Designing a nanobody against an Mrr domain protein

The target was a restriction endonuclease type IV Mrr domain-containing protein from a Planctomycetota bacterium, with this sequence: MRGNPFHNKLVEDAKCIFSRFGWKTYTERWFCTNGITTYFDLFARDGPLKIACEIETTSRHAVDNLRKAQAIGMPLWIIVPTRGVRQQIQRSLGCKPVFSGDKPVAVILPDELRQCIEEYINCKPII

The binder was a nanobody of 116 residues, which began as: EVQLVESGGGLVQAGGSLGLSCSASGLTVSTSYNGWYRQAPGKQREFVARITTKGKTNYADTVKGRFTISRDNAKNTVYLQMNSLKPEDTAVYYCSSFRRGKDPYWGQGTLVTVSS

Co-folded model of the target and the binder:
Amino acid sequence: MRGNPFHNKLVEDAKCIFSRFGWKTYTERWFCTNGITTYFDLFARDGPLKIACEIETTSRHAVDNLRKAQAIGMPLWIIVPTRGVRQQIQRSLGCKPVFSGDKPVAVILPDELRQCIEEYINCKPII
Amino acid sequence: EVQLVESGGGLVQAGGSLGLSCSASGLTVSTSYNGWYRQAPGKQREFVARITTKGKTNYADTVKGRFTISRDNAKNTVYLQMNSLKPEDTAVYYCSSFRRGKDPYWGQGTLVTVSS
């Protein structure tokens, strides 16, 4: 079976968007904190700002990715291709918001990524 | 047409100070997110400082305490005051600006050389 080119395209699209904002991006980044080693599809940083990203084409790994993000204490964005996959992941996470660092875990669509970056840079609520 | 024009670069001795300006046209800096980045020869561009629409600032660890970003809304201009300069600060300095829902704009850069 060939790889998942759809997953790879989403990773590359996200990298491109972060790079337009001047962020450094890293793929397949391993982190070791307090003896726990974690792995993410995409890591992005810009000075003190850090984001871990997972690209999920299904809902299967959302809880495991969340566990990883909680171990390293940084924001986690789960980028999904469709509203349907978003709904499935949100149901898997349950009713309570789950935090990664000081932010709730976000499940976002590709066309929302720019807005999410802008809001994170500004550190302000939408109001 | 949006333009960002950096100025104020030049040669300065280590320990000295230099002020950079970024003059904007075609966008309003008070409703934009503004940043300074720098690129030394043979290196990737790196973040230096950022000021948000609400005036919150962030700095790279390597410049914290020495550099100050500020904004003059009446002049539509963003500034970077650089104090206690080191040879490692030698780079081309770029300003950036973006508004919600748009890709960032970048200036052409201004060279800062810090001699020992």

The site on the target included helical residues Arg20 and Phe21, a helical stretch from Arg114 to Asn122, and a patch of strand and loop from Asp46 to Leu49. Numbers here run sequentially along each chain, without an antibody numbering scheme. All structures and shifts in binding were computed, and none was checked by experiment. Each trial changed the best nanobody so far, called the template.

Trial 1 made the change Arg100→Glu, reversing a charge in the binder's CDR3 loop. The starting design had no reliable placement on the target, so the arginine had no known partners. Predicted affinity decreased. The variant could not be placed either, leaving no contacts to explain why.

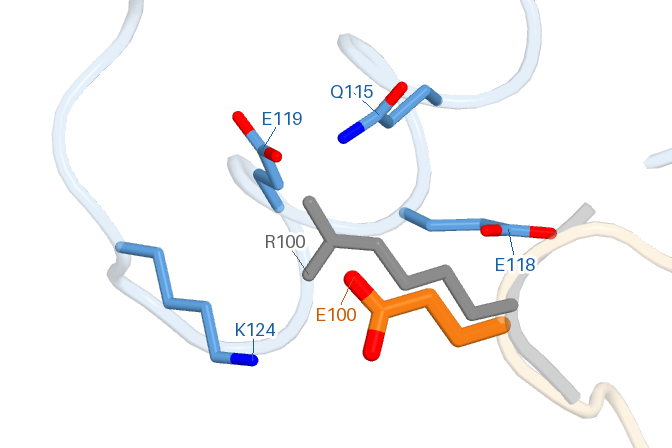
Arg100→Glu, with the old side chain gray, the new one orange, and target Gln115, Glu118, Glu119 and Lys124 blue. Dashes in these pictures mark polar contacts in a single prediction; the text counts only contacts that most of the models share.

Trial 2 paired Tyr33→Trp in CDR1 with Asp103→Ser in CDR3, again with no known contacts for the old residues. The result was a poorer predicted binder. Its position remained uncertain, and the effects of the larger ring and the lost charge could not be separated.

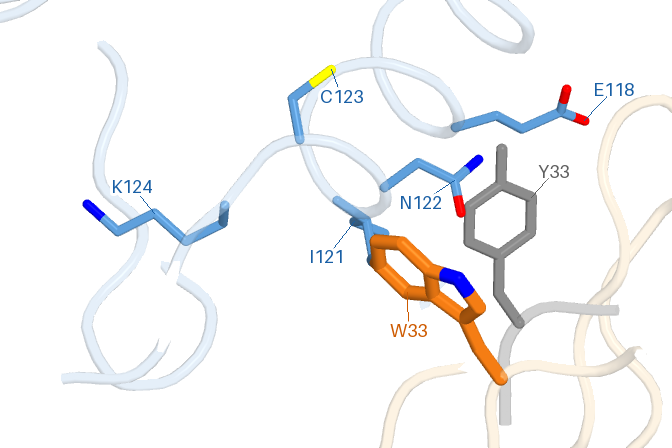
Tyr33→Trp, with target Glu118, Ile121 and Asn122.

Trial 3 changed the same unplaced tyrosine alone, with Tyr33→His. The modelled interface improved greatly, and this became the template. The nanobody now sat in a defined position, with His33 hydrogen bonding to target Glu118 and resting against it and Asn122. A smaller polar side chain probably suited this polar stretch of helix better than a bulky ring.

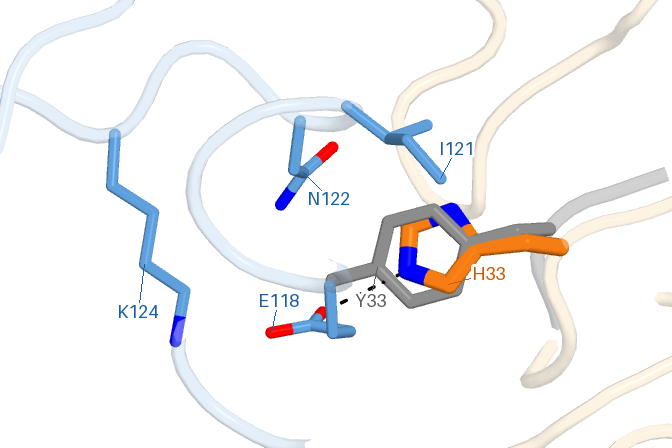
Tyr33→His, with target Glu118, Ile121 and Asn122.

Trial 4 combined Lys56→Val in CDR2 with Phe98→Trp, Asp103→Asn and Pro104→Asn in CDR3. Lys56 had grazed target Cys123, and Phe98 had packed against target Phe21, Glu118 and Ile121. Asp103 had formed salt bridges to target Arg20 and Arg114, while Pro104 lay on target Arg20 and Phe21. The variant badly underperformed in silico. It lost its defined placement, perhaps because so much of CDR3 was disturbed at once.

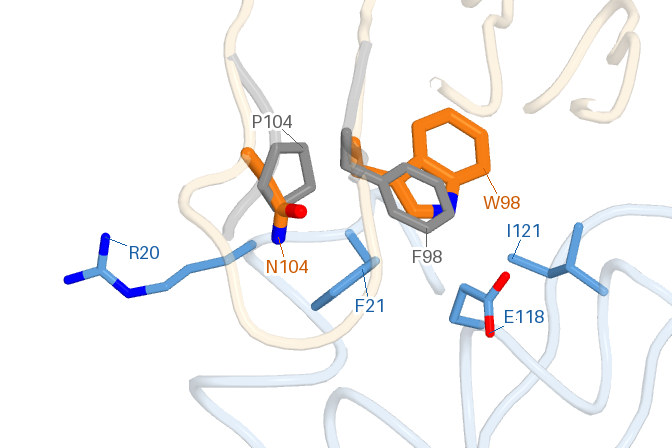
Phe98→Trp and Pro104→Asn, overlaid on the template's pose, with target Arg20, Phe21, Glu118 and Ile121.

Trial 5 made two CDR2 changes, Lys54→Ser and Asn58→Asp. The lysine had leaned on target Asn122, and the asparagine had no lasting contact. Predicted affinity increased, and both were carried forward. Ser54 hydrogen bonded to target Asn122, and Asp58 settled against target Pro48. Either contact could have contributed.

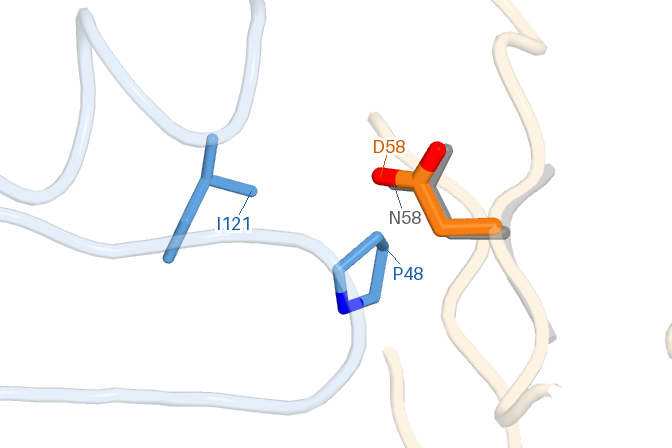
Asn58→Asp, with target Pro48 and Ile121.

Trial 6 spanned the CDR loops with His33→Asn, Lys56→Arg, Tyr59→Arg and Lys102→Thr. His33 had bonded to target Glu118, and Lys56 had packed against target Cys123. Tyr59 had only brushed target Pro48, as Lys102 had target Phe21 and Arg114. This was a better predicted binder and became the template.

Asn33 hydrogen bonded to both Glu118 and Asn122 of the target, a natural role for an amide, while the other new residues made only glancing contact. Binder Arg50 gained a hydrogen bond to the backbone of target Asp46. Binder Thr53 replaced Thr52 and Ser54 in bonding to target Asn122, and Asp58 left target Pro48. The amide may have helped, but its share was not isolated.

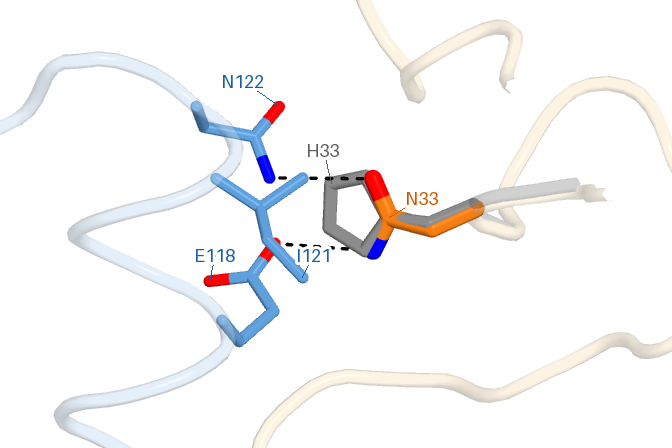
His33→Asn, with target Glu118, Ile121 and Asn122.

Trial 7 brought Arg50→Lys, Thr53→Pro and Arg56→Ile to CDR2, and Gly101→Arg to CDR3. Arg50 had held target Asp46 by a salt bridge and a backbone hydrogen bond, and Thr53 had bonded to target Asn122. Arg56 had skimmed target Ile121 through Cys123, and Gly101 target Arg114 and Gln115. The set was predicted to diminish binding sharply. No reliable placement remained. Lysine's shorter reach and the loss of the threonine hydroxyl were among the possible causes.

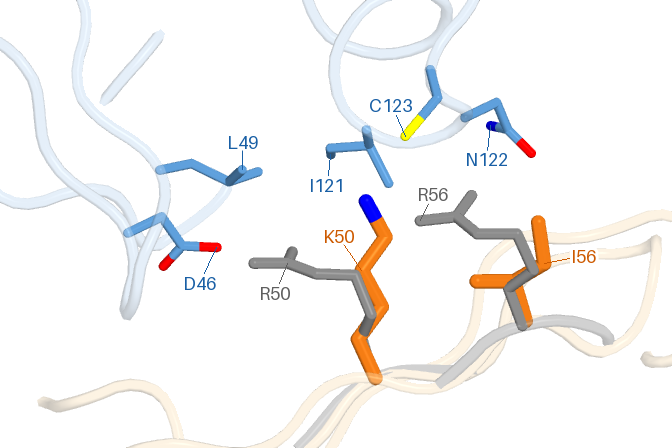
Arg50→Lys and Arg56→Ile, overlaid on the template's pose, with target Asp46, Leu49, Ile121, Asn122 and Cys123.

Trial 8 was Pro104→Gly, replacing the CDR3 ring that rested on target Arg20 and Phe21. The modelled interface deteriorated severely, and the nanobody's position became uncertain. Proline probably supplied both a nonpolar surface and a stiff backbone, neither of which glycine could offer.

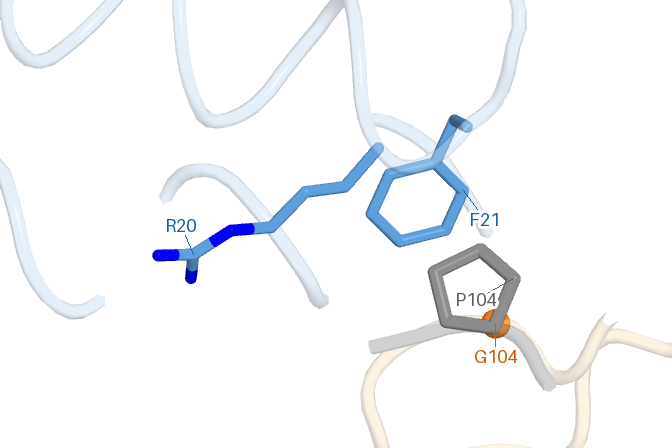
Pro104→Gly, with target Arg20 and Phe21.

Trial 9 combined Thr53→Tyr, Arg59→Trp, Phe98→Val and Thr102→Ile. Thr53 had bonded to target Asn122, and Phe98 had covered target Phe21, Glu118 and Ile121, while Arg59 and Thr102 had hardly met the target. Predicted affinity was about unchanged, so the template stayed. Tyr53 kept the hydrogen bond, Val98 kept the same packing partners, and Trp59 and Ile102 remained peripheral. Binder Asp58 replaced Phe47 against target Pro48. Preserving the main contacts may have made these changes tolerable, although opposing effects could have cancelled.

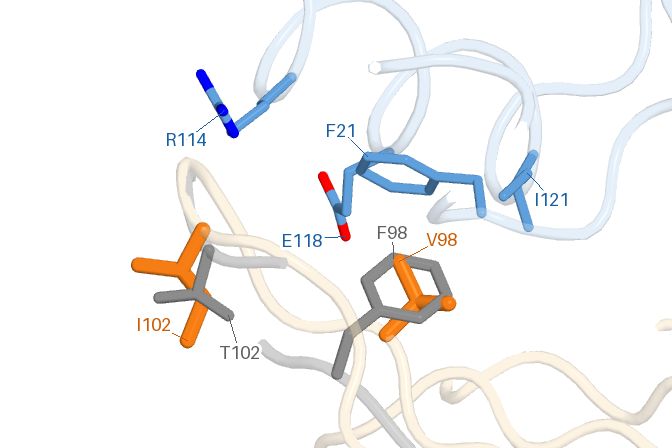
Phe98→Val and Thr102→Ile, with target Phe21, Arg114, Glu118 and Ile121.

Trial 10 made the changes Arg50→Met and Arg59→Tyr, at the partner of target Asp46 and a loose neighbour of target Pro48, respectively. This was a far poorer predicted binder, with no dependable placement. Since earlier templates had docked with Tyr59, suspicion fell on the uncharged methionine, which could not form the salt bridge, though it was never tested alone.

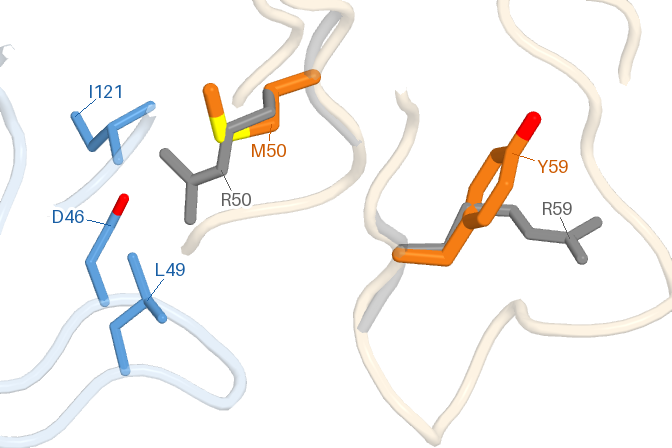
Arg50→Met and Arg59→Tyr, overlaid on the template's pose, with target Asp46, Leu49 and Ile121.

Trial 11 was Phe98→Leu, exchanging the ring that lay across target Phe21, Glu118 and Ile121 for a branched side chain. The variant underperformed in silico. Leu98 no longer packed against target Ile121, and binder Asn33 lost its hydrogen bond to target Glu118, although some new packing appeared elsewhere. Because valine had kept the ring's partners in trial 9, fit seemed to matter more than aromaticity.

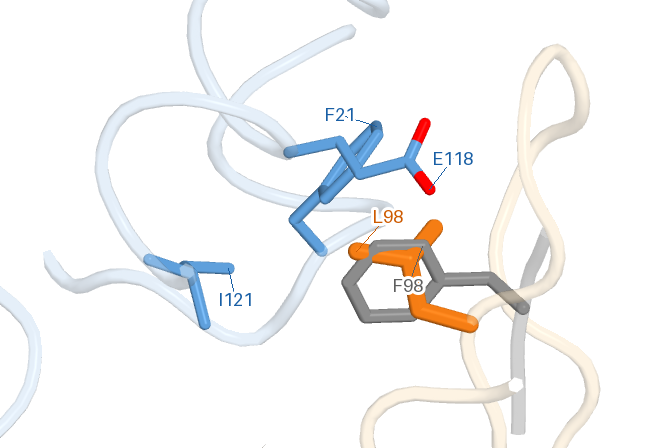
Phe98→Leu, with target Phe21, Glu118 and Ile121.

Trial 12, Asp103→Gln, put a neutral amide in place of the carboxylate that bridged target Arg20 and Arg114. Predicted affinity decreased. Gln103 only grazed those arginines, and binder Asn33 lost its hydrogen bonds, although the Gly101 backbone gained one to target Glu118. This positive patch apparently favored a negative partner.

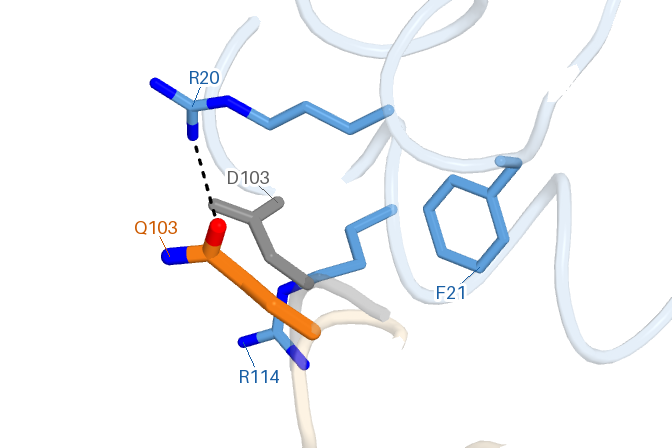
Asp103→Gln, with target Arg20, Phe21 and Arg114.

Trial 13 joined Asn33→Tyr, Thr52→Ser, Phe98→Tyr and Asp103→Pro. Asn33 had bonded to target Glu118 and Asn122, and Thr52 had lain against target Ile121 and Asn122. Phe98 had covered the patch around target Phe21, and Asp103 had paired with the target's arginines. The modelled interface deteriorated greatly, leaving no trustworthy arrangement to inspect. Added bulk at position 33 and the missing charge at 103 were plausible contributors.

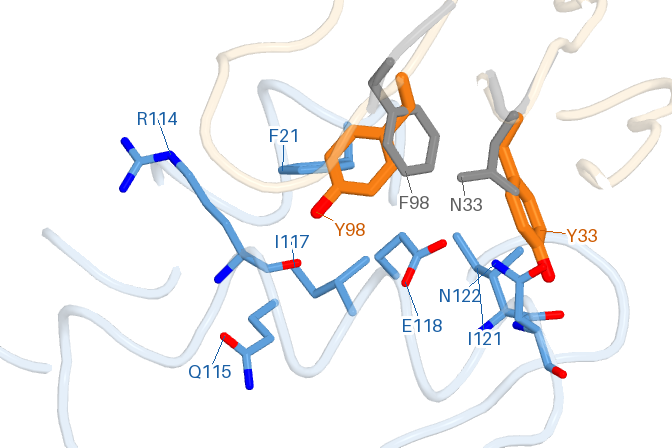
Asn33→Tyr and Phe98→Tyr, overlaid on the template's pose, with target Phe21, Glu118, Ile121 and Asn122.

Trial 14 enlarged two side chains with Asn33→Phe and Phe98→Trp. Both old residues had met target Glu118, the first by hydrogen bonding and the second by packing. The pair was predicted to diminish binding greatly. Phe33 lay on the helix without hydrogen bonds, while Trp98 bonded to target Glu118. Binder Arg100 lost its salt bridge to target Glu119 and its packing against Gln115. The larger rings may have displaced CDR3, at a cost that new hydrogen bonds did not repay.

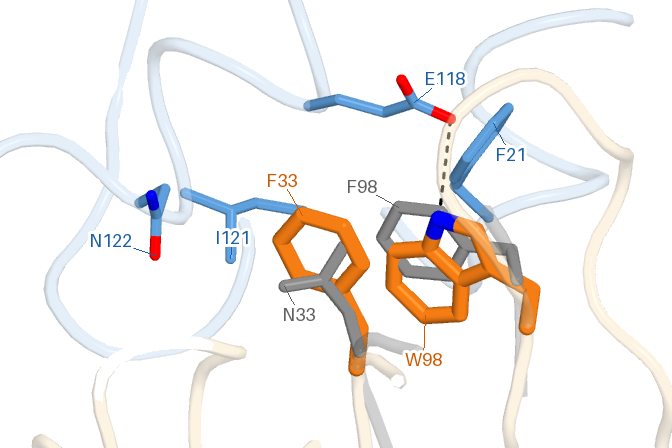
Phe98→Trp and Asn33→Phe, with target Phe21, Glu118, Ile121 and Asn122.

Trial 15 applied Phe98→Arg and Asp103→Trp to the ring over target Phe21, Glu118 and Ile121 and the acid beside target Arg20 and Arg114. Predicted affinity decreased steeply. Arg98 formed a salt bridge with target Glu118 but left Ile121. Trp103 spread over target Ile17, Arg20, Phe21 and Arg114 without salt bridges, and binder Asn33 and Thr53 lost hydrogen bonding. The new contacts seemingly could not make up for those they replaced.

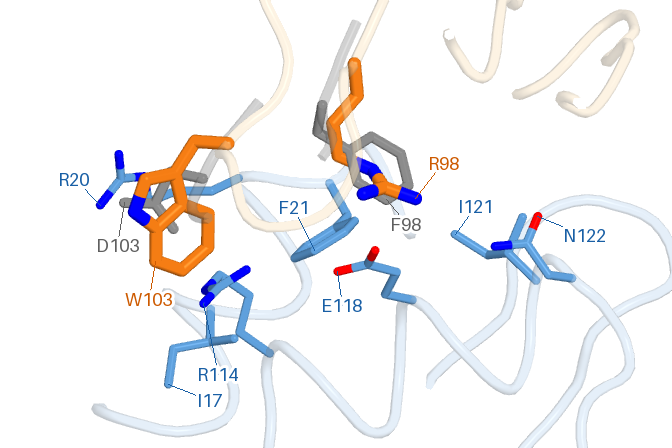
Asp103→Trp and Phe98→Arg, with target Ile17, Arg20, Phe21, Arg114, Glu118 and Ile121.

The best design overall came from trial 6 and was a far better predicted binder than the start, with a confidently modelled interface. It carried Tyr33→Asn, Lys54→Ser, Lys56→Arg, Asn58→Asp, Tyr59→Arg and Lys102→Thr, giving: EVQLVESGGGLVQAGGSLGLSCSASGLTVSTSNNGWYRQAPGKQREFVARITTSGRTDRADTVKGRFTISRDNAKNTVYLQMNSLKPEDTAVYYCSSFRRGTDPYWGQGTLVTVSS

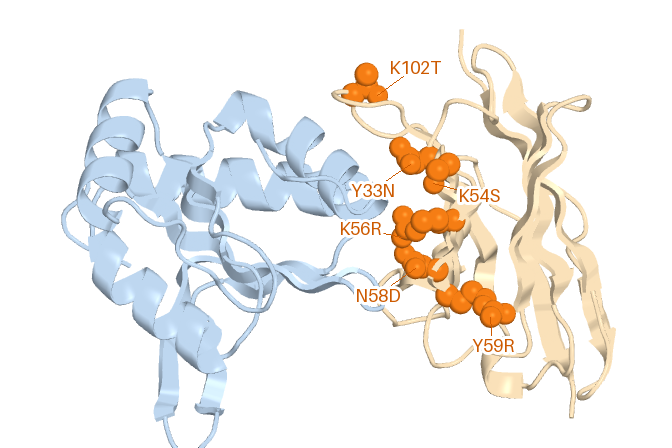
The final complex, with the target pale blue, the binder pale orange, and side chains that differ from the start as orange spheres.

Against this target, the predictions favored a compact polar residue at binder position 33, asparagine or histidine, facing target Glu118 and Asn122. They favored a hydrophobic residue at 98 that reached across target Phe21, Glu118 and Ile121, an aspartate at 103 for target Arg20 and Arg114, and a proline at 104. With less direct support, they favored Arg50 opposite target Asp46, Arg100 opposite target Glu119, and a hydroxyl at 53 for target Asn122. The binder's framework residues Tyr37, Phe47 and Trp106 completed the interface but were never varied.

Binder positions 59 and 102 appeared more forgiving. The predictions argued against glycine at 104, leucine at 98 and a neutral residue at 103. They also disfavored the combinations that removed Arg50, put a large ring at 33, or placed tryptophan, tyrosine or arginine at 98, even where these made new contacts.